Interviewer: The target is the urease accessory protein UreE from Gammaproteobacteria: MLTLTERLPQAAPADATLTLPFEVRQKSRFRATLDDGREVGVMLSRGEILRDGQCLQAGDGTVVRVHAAAEAVSTVRGDDGLALARACYHLGNRHVPLQIGAGFARYLHDHVLDDMLRGLGLEVVSEQAPFEPEPGAYGGGHGHTHSHDHSHQHDPAGHAHEH

The starting nanobody, numbered sequentially along its chain, is: EVQLQASGGGFVQPGGSLRLSCAASGYTDNFPFTGWFRQAPGKEREFVSAIEREGDAITYYADSVKGRFTISRDNSKNTVYLQMNSLRAEDTATYYCAPGAGGNLLGAVEEVLYWGQGTQVTVSS

Here is the predicted structure of the unmutated complex.
């Protein structure tokens, strides 16, 4: 089984492609199926998120380009920058992973969030589209935190057993 | 609302050639591939070929057509082509083009979100 272990620093000619949803692209280690049907392993450093267009390399020199898969999302579009800013504020206050682009905001489909935004007078569309949410403001993306803490301790106050 | 229109089918003798065209209209940015699929009478739709929309235009082929079919694209015309050479009776089918979502293109008929009208290819005995 081919194992992809190195993210290349810039785009390179690819031998194959790998199309994955965001849920998978945020993991450090996983198995996946290339777009040509070959099974591969992906083994990257903790905290790295694979982004659309990035290239991975295997030990045998094979180069694989990553595509963000289309997945079920909700998209808020509008020309009113203030309305979009308010949408992003309310979604961010609920810790919703959010993609922010020119003239739109996007989150994984959730009818409760859709209804909230529609109640604010915003138009929300359900669609299949690539999802590339914003990284955290402190850098490092989503993978930062107590997973980096090497000692799991019993914590009577916090139910810290979600793995 | 993506619309992909396949054309160029016809009748051809075994060993002959045809070139199919797939014209796209509407918004296609969400899908990394354009794919060709076919359905013979009484059979399931099956994958034929796909081409990467951007990047290096990487191509994929079903084993049954490798070496005989060539997929290509002309971005200036927003059109994808399937050159079919050395045609066989087994290639008789309705051919469809569709946006390709990736994942495992060789097995991914069920993941095609939009089917357009097909074009009939008949390889006469």

Designer: All structures and binding effects here are predicted by a model, and none is an experimental finding.

Interviewer: What does L106K, in the binder's CDR3, do?

Designer: It is predicted to bind better and becomes the incumbent. Leu106 only grazes the target's Asp36, and lysine has no lasting contact. The contacts don't explain the gain, though lysine may suit an exposed site near acidic residues.

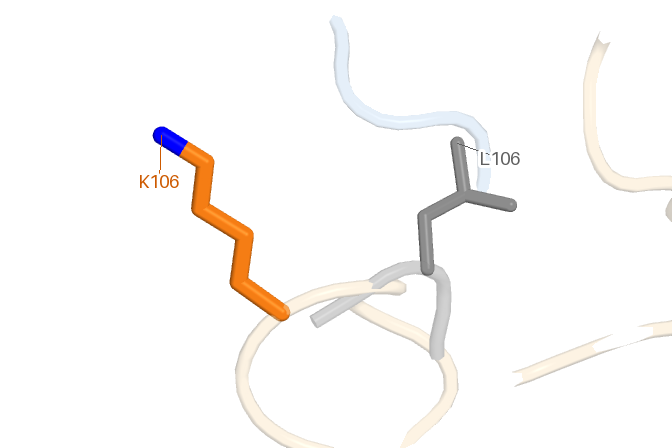
L106K, with no target residue near enough to draw; close-ups show old side chains in gray, new ones in orange and target residues in blue. In every panel, a dashed line is a polar contact in that particular model; the text goes by what most predictions agree on, which may be fewer bonds.

Interviewer: And R53S, in CDR2?

Designer: The calculation strongly disfavors it and finds no reliable binding pose. Arg53 has no stable target contact, so any role is probably indirect, perhaps in supporting its loop.

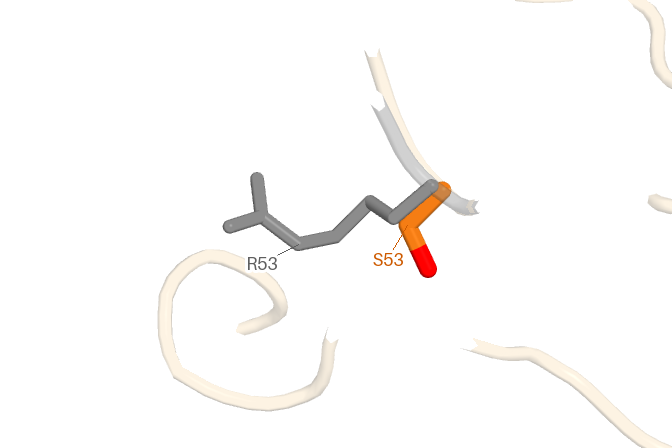
R53S overlaid on the earlier pose, with no target residue near enough to draw.

Interviewer: What about E52T, next door?

Designer: It is predicted to bind far worse. The binder's Glu52 forms a salt bridge with the target's Arg65, and both rests against and hydrogen-bonds to His67. Threonine is shorter and uncharged, which may be why the variant cannot be placed with confidence.

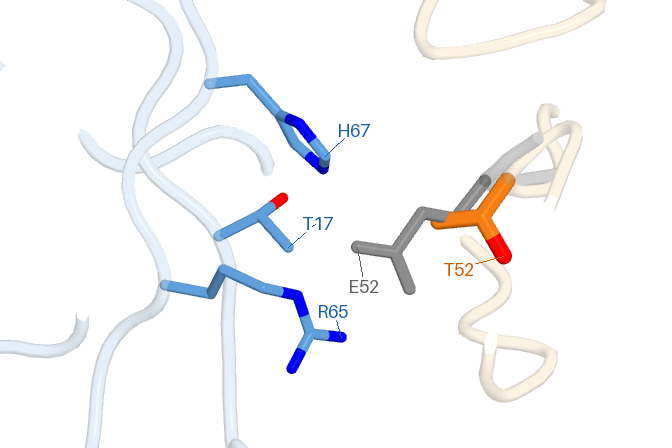
E52T on the earlier pose, with target residues Thr17, Arg65 and His67.

Interviewer: How do N30S, F33Q, G103A and L113F fare together?

Designer: The modelled interface deteriorates sharply, leaving the pose uncertain. In the incumbent's CDR1, Asn30 hydrogen-bonds to the target's Gln128 backbone and lies against Ala129 and Pro130, while Phe33 covers the target's Thr17, Asp35 and His67. In CDR3, Leu113 meets the target's Gln128, and Gly103 makes only faint contact. No single mutation can be blamed.

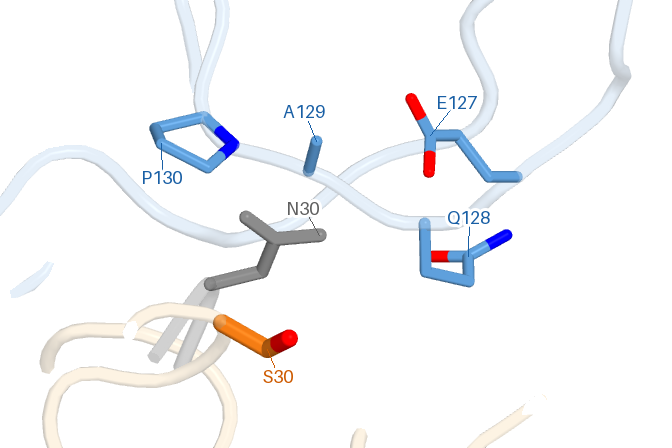
N30S on the earlier pose, with target residues Glu127 through Pro130.

Interviewer: What happens with N30G, F31L, P32A and I58V?

Designer: This set is heavily disfavored by the calculation. Besides Asn30, it shrinks the binder's Phe31, which touches target Ala70 and Gln128; Pro32, which sits on target His67; and Ile58, which meets target Ala14 and Ala16. No dependable pose emerges, plausibly because so much packing is trimmed at once.

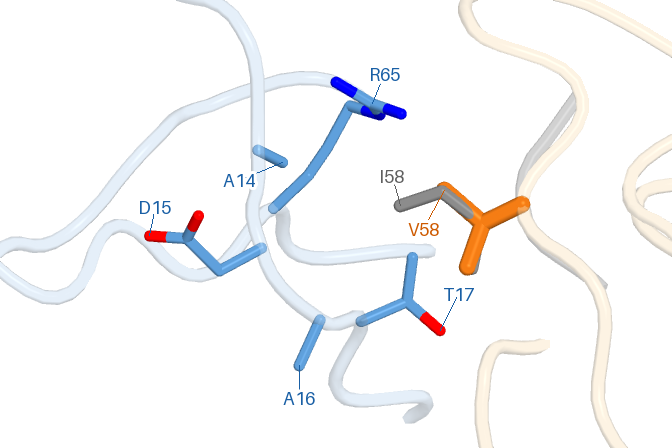
I58V on the earlier pose, with target residues Ala14 through Thr17 and Arg65.

Interviewer: And N30Y, F31L, E52I and G55I?

Designer: Predicted binding is much worse, with no trustworthy pose. Isoleucine cannot reproduce Glu52's salt bridge, and it adds bulk where the binder's Gly55 skims the target's Arg65. The two CDR1 mutations may contribute as well.

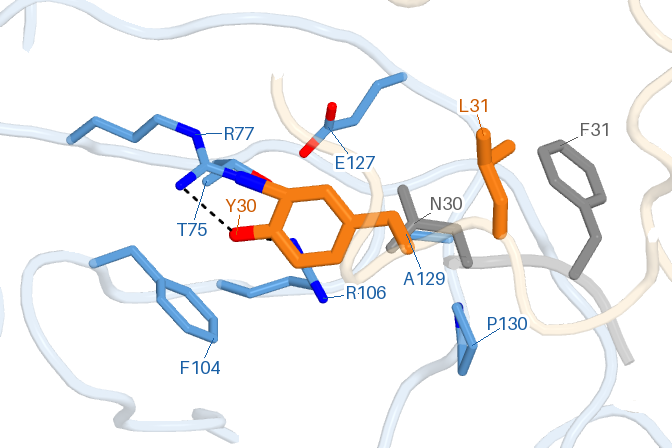
N30Y and F31L, with target residues including Glu127, Ala129 and Pro130.

Interviewer: What does E54R do in CDR2?

Designer: The modelled interface improves, and the mutation joins L106K in the incumbent. Glu54 has no persistent partner, whereas Arg54 forms a salt bridge with the target's Asp52. Reversing the charge appears to exploit an acidic group that glutamate cannot pair with.

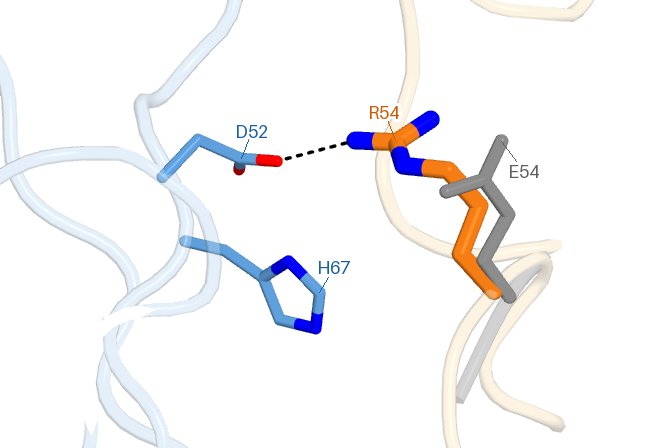
E54R, with target residues Asp52 and His67.

Interviewer: How about G103L, in CDR3?

Designer: It is predicted to bind worse. Gly103 just brushes the target's Thr19 and Asp35, while leucine presses against Asp35. A greasy side chain may keep water from that carboxylate without offering a hydrogen bond, or the loop may need glycine's flexibility.

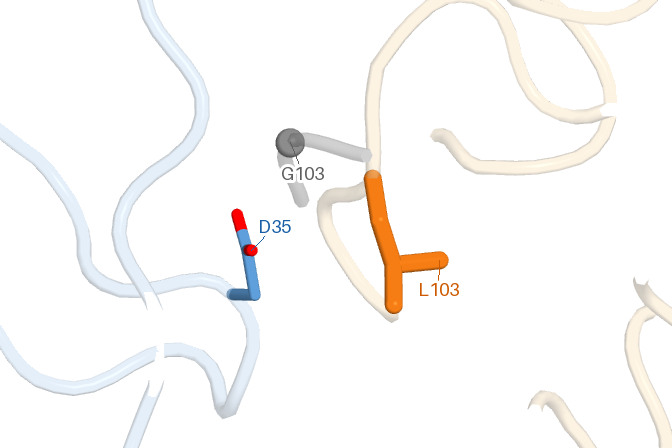
G103L, with target residue Asp35.

Interviewer: What comes of F33S, I58T, G102D and L105G?

Designer: They are strongly disfavored by the calculation, and the binder has no clear placement. Phe33, Ile58 and Leu105 all lose hydrophobic bulk, the last where it lies against the target's Asp35 and Asp36. The binder's Gly102 is also close to that Asp35, so an aspartate there could be repelled. These effects cannot be separated.

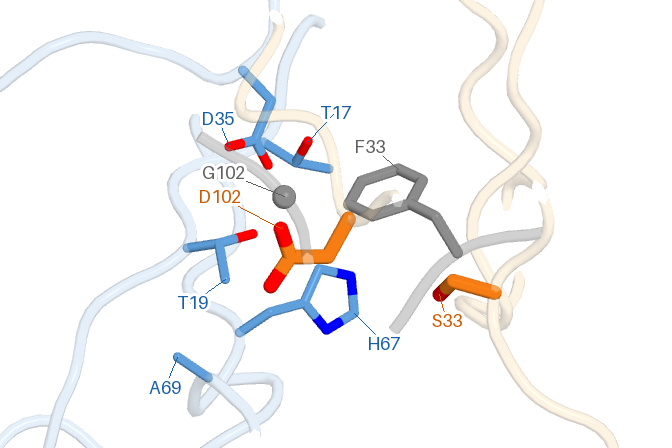
F33S and G102D on the earlier pose, with target residues including Thr17, Asp35 and His67.

Interviewer: And the trial combining N30I, F31D, D56E and G103S?

Designer: The modelled interface deteriorates badly, with no convincing pose. In the incumbent's CDR2, Asp56 hydrogen-bonds to the target's Ala14 backbone and forms a salt bridge with Arg65. Glutamate keeps the charge but may overreach. Losing Asn30's amide or Phe31's ring from the binder could matter just as much.

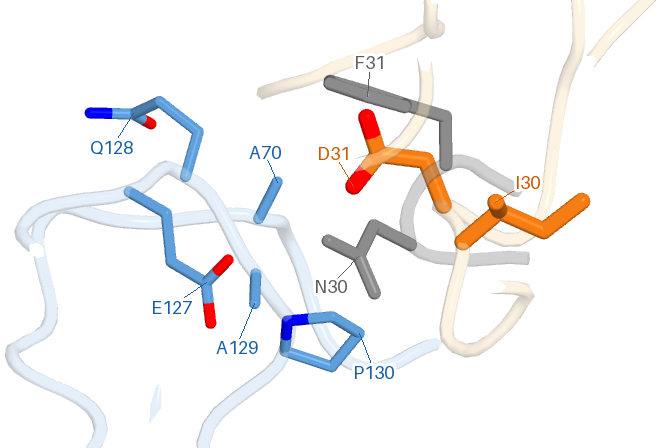
N30I and F31D, with target residues Ala70 and Glu127 through Pro130.

Interviewer: What does D56W do alone?

Designer: It is predicted to bind far worse. Tryptophan lies along the target's Ala11, Ala12 and Pro13, but gives up both the backbone hydrogen bond and the salt bridge. The new nonpolar contact seems a poor exchange for those specific interactions.

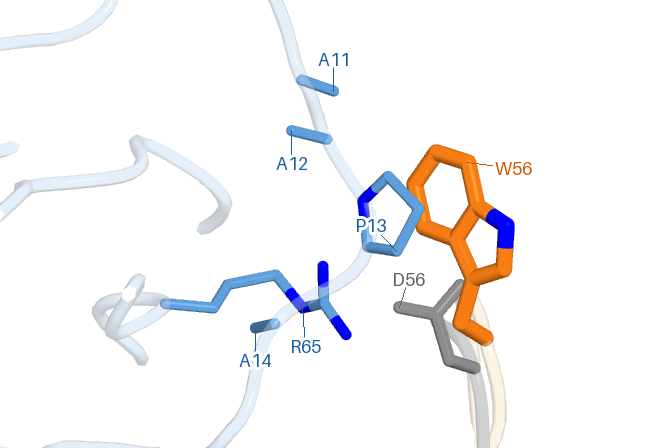
D56W, with target residues Ala11 through Ala14 and Arg65.

Interviewer: And F33Y, in CDR1?

Designer: The calculation disfavors it by a wide margin. Tyrosine keeps phenylalanine's contact with the target's Asp35 and His67, trades packing against Thr17 for a hydrogen bond, and also bonds to Asp35. Those contacts don't explain the loss. Perhaps the hydroxyl costs more in crowding or displaced water than its bonds return.

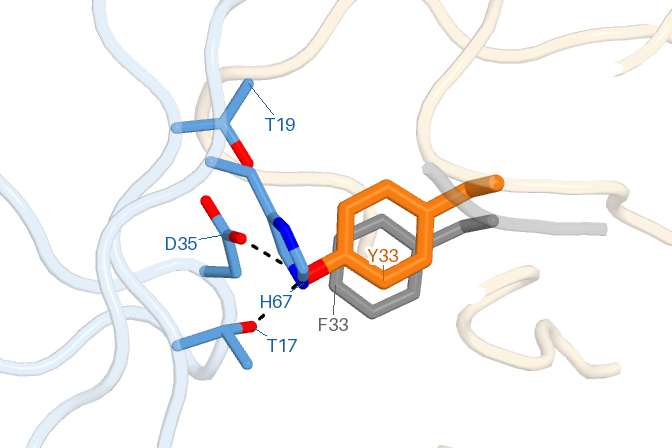
F33Y, with target residues Thr17, Thr19, Asp35 and His67.

Interviewer: How does E52L fare?

Designer: Binding is predicted to be much worse, and the pose is unresolved. Leucine is near glutamate in size but can neither pair with the target's Arg65 nor hydrogen-bond to His67. Together with E52T, this suggests that the carboxylate is what counts.

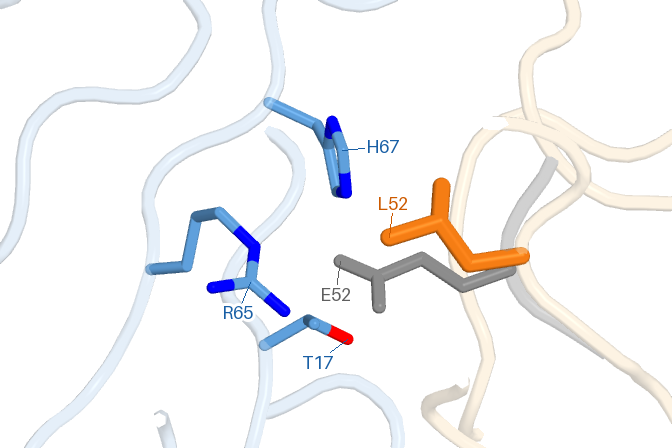
E52L on the earlier pose, with target residues Thr17, Arg65 and His67.

Interviewer: What about N30S, F33L, G55D and A101D?

Designer: The modelled interface deteriorates greatly. The binder's Ser30 lacks the hydrogen bond to target Gln128, Leu33 and Asp101 make only glancing contacts, and Asp55 finds no steady partner. The disturbance spreads: Arg54 leaves the target's Asp52 and approaches its like-charged Arg65, while the binder's Asp56 loses its bond to target Ala14. CDR2 may have shifted, though the cause is not isolated.

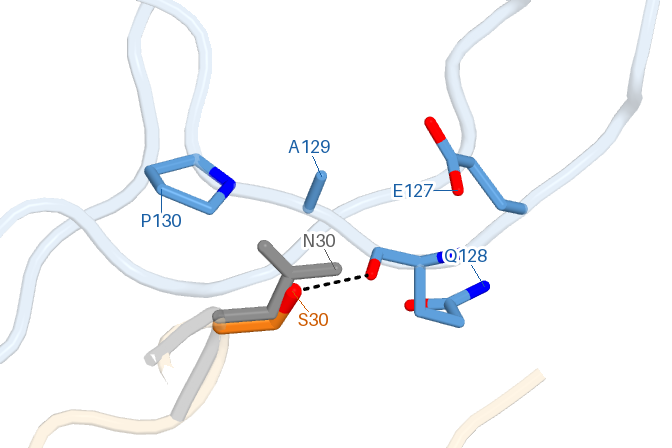
N30S, with target residues Glu127 through Pro130.

Interviewer: And F33L, T34I, G100L and E111R?

Designer: This combination is favored by the calculation, and all four enter the incumbent. Leu33 retains only the target's Asp35 among phenylalanine's packing partners. Binder positions 34 in CDR1 and 100 and 111 in CDR3 have no stable target contact before or after, yet the unchanged Ala101 now rests on the target's Ala70. The loops may settle differently, but no one mutation can take the credit.

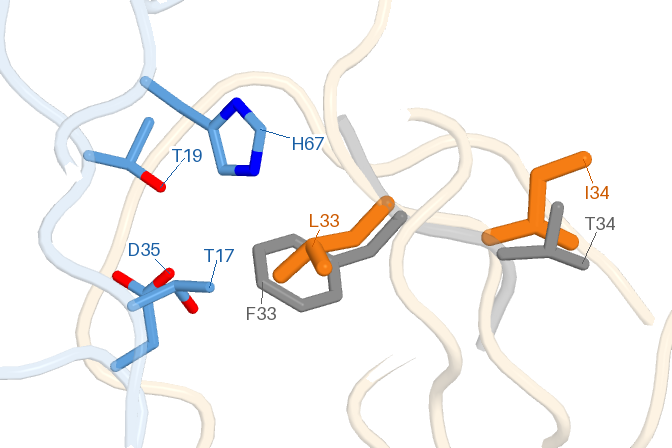
F33L and T34I, with target residues Thr17, Thr19, Asp35 and His67.

Interviewer: What follows from P32F, E52T, G102H and G103T?

Designer: The variant is predicted to bind far worse and has no credible pose. It removes Glu52's bonds to the target's Arg65 and His67, through a mutation already disfavored alone. It also enlarges the binder's Pro32, which adjoins that histidine, and two glycines near the target's Thr19, so crowding may add to the loss.

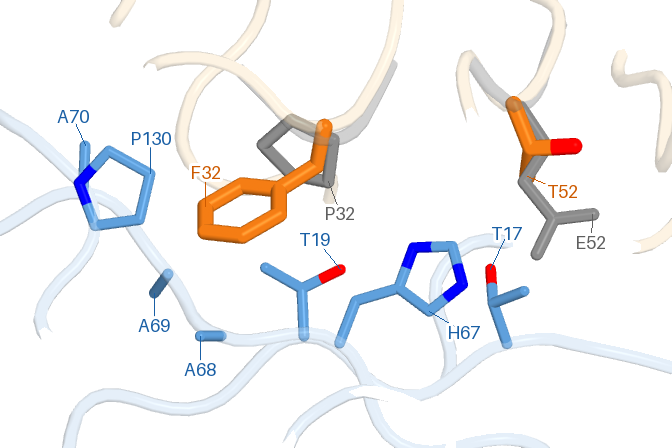
P32F and E52T, with target residues including Thr17, His67 and Ala70.

Interviewer: How about N30A, R54K, D56N and L105V?

Designer: The calculation strongly disfavors them, although many contacts survive. Lys54 still pairs with the target's Asp52, and Val105 keeps its backbone bond and packing with target Asp35. Asn56 holds the target's Ala14 backbone and touches Pro13, but its link to Arg65 becomes a hydrogen bond without the charge pairing. Ala30 loses the bond to target Gln128.

Elsewhere in the binder, Ala101 loses its packing and backbone hydrogen bond with target Ala70, Asn104 moves from target Thr33 to Gly37, and Ile58 gains contact with target Asp15. The losses presumably outweigh the gains.

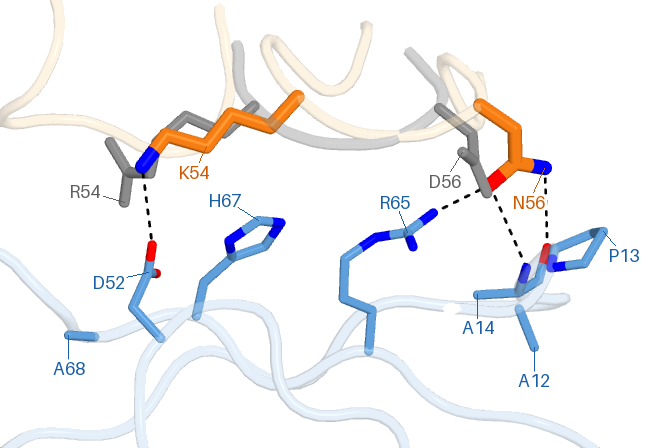
D56N and R54K, with target residues including Pro13, Ala14, Asp52 and Arg65.

Interviewer: Which design is best overall?

Designer: The incumbent carrying F33L, T34I, E54R, G100L, L106K and E111R. It is predicted to bind far better than the starting nanobody, with a confidently modelled interface.

Its sequence is: EVQLQASGGGFVQPGGSLRLSCAASGYTDNFPLIGWFRQAPGKEREFVSAIERRGDAITYYADSVKGRFTISRDNSKNTVYLQMNSLRAEDTATYYCAPLAGGNLKGAVERVLYWGQGTQVTVSS

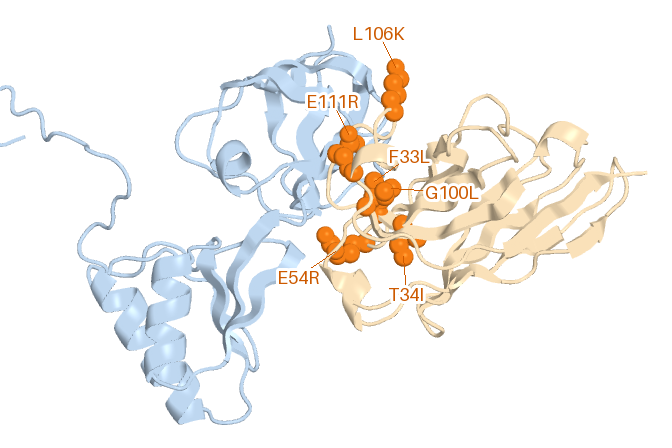
The whole final complex, with the target pale blue, the binder pale orange and side chains that differ from the start as orange spheres.

Interviewer: What does this target want from a binder?

Designer: The predictions favor matched charges in CDR2: Glu52 facing the target's Arg65 and His67, Asp56 joining target Arg65 and the Ala14 backbone, and Arg54 reaching target Asp52. Single mutations support each of these.

Around them, the favored design keeps Asn30's amide on the target's Gln128 backbone, with nonpolar packing from the binder's Phe31, Pro32, Ile58, Leu105 and Leu113, though these change only in groups. The backbones of Ala101 and Leu105 bond to the target's Ala70 and Asp35, respectively. Framework Tyr60, never varied, hydrogen-bonds to target Thr17. Binder position 33 suits phenylalanine or, with its accompanying mutations, leucine, and position 106 does better with lysine than leucine.

The predictions argue against removing the binder's carboxylates at 52 and 56, replacing Arg53 with serine, or putting tyrosine at 33 or leucine at 103. Extra contact alone does not ensure better predicted binding, and residues without a steady target contact can still matter.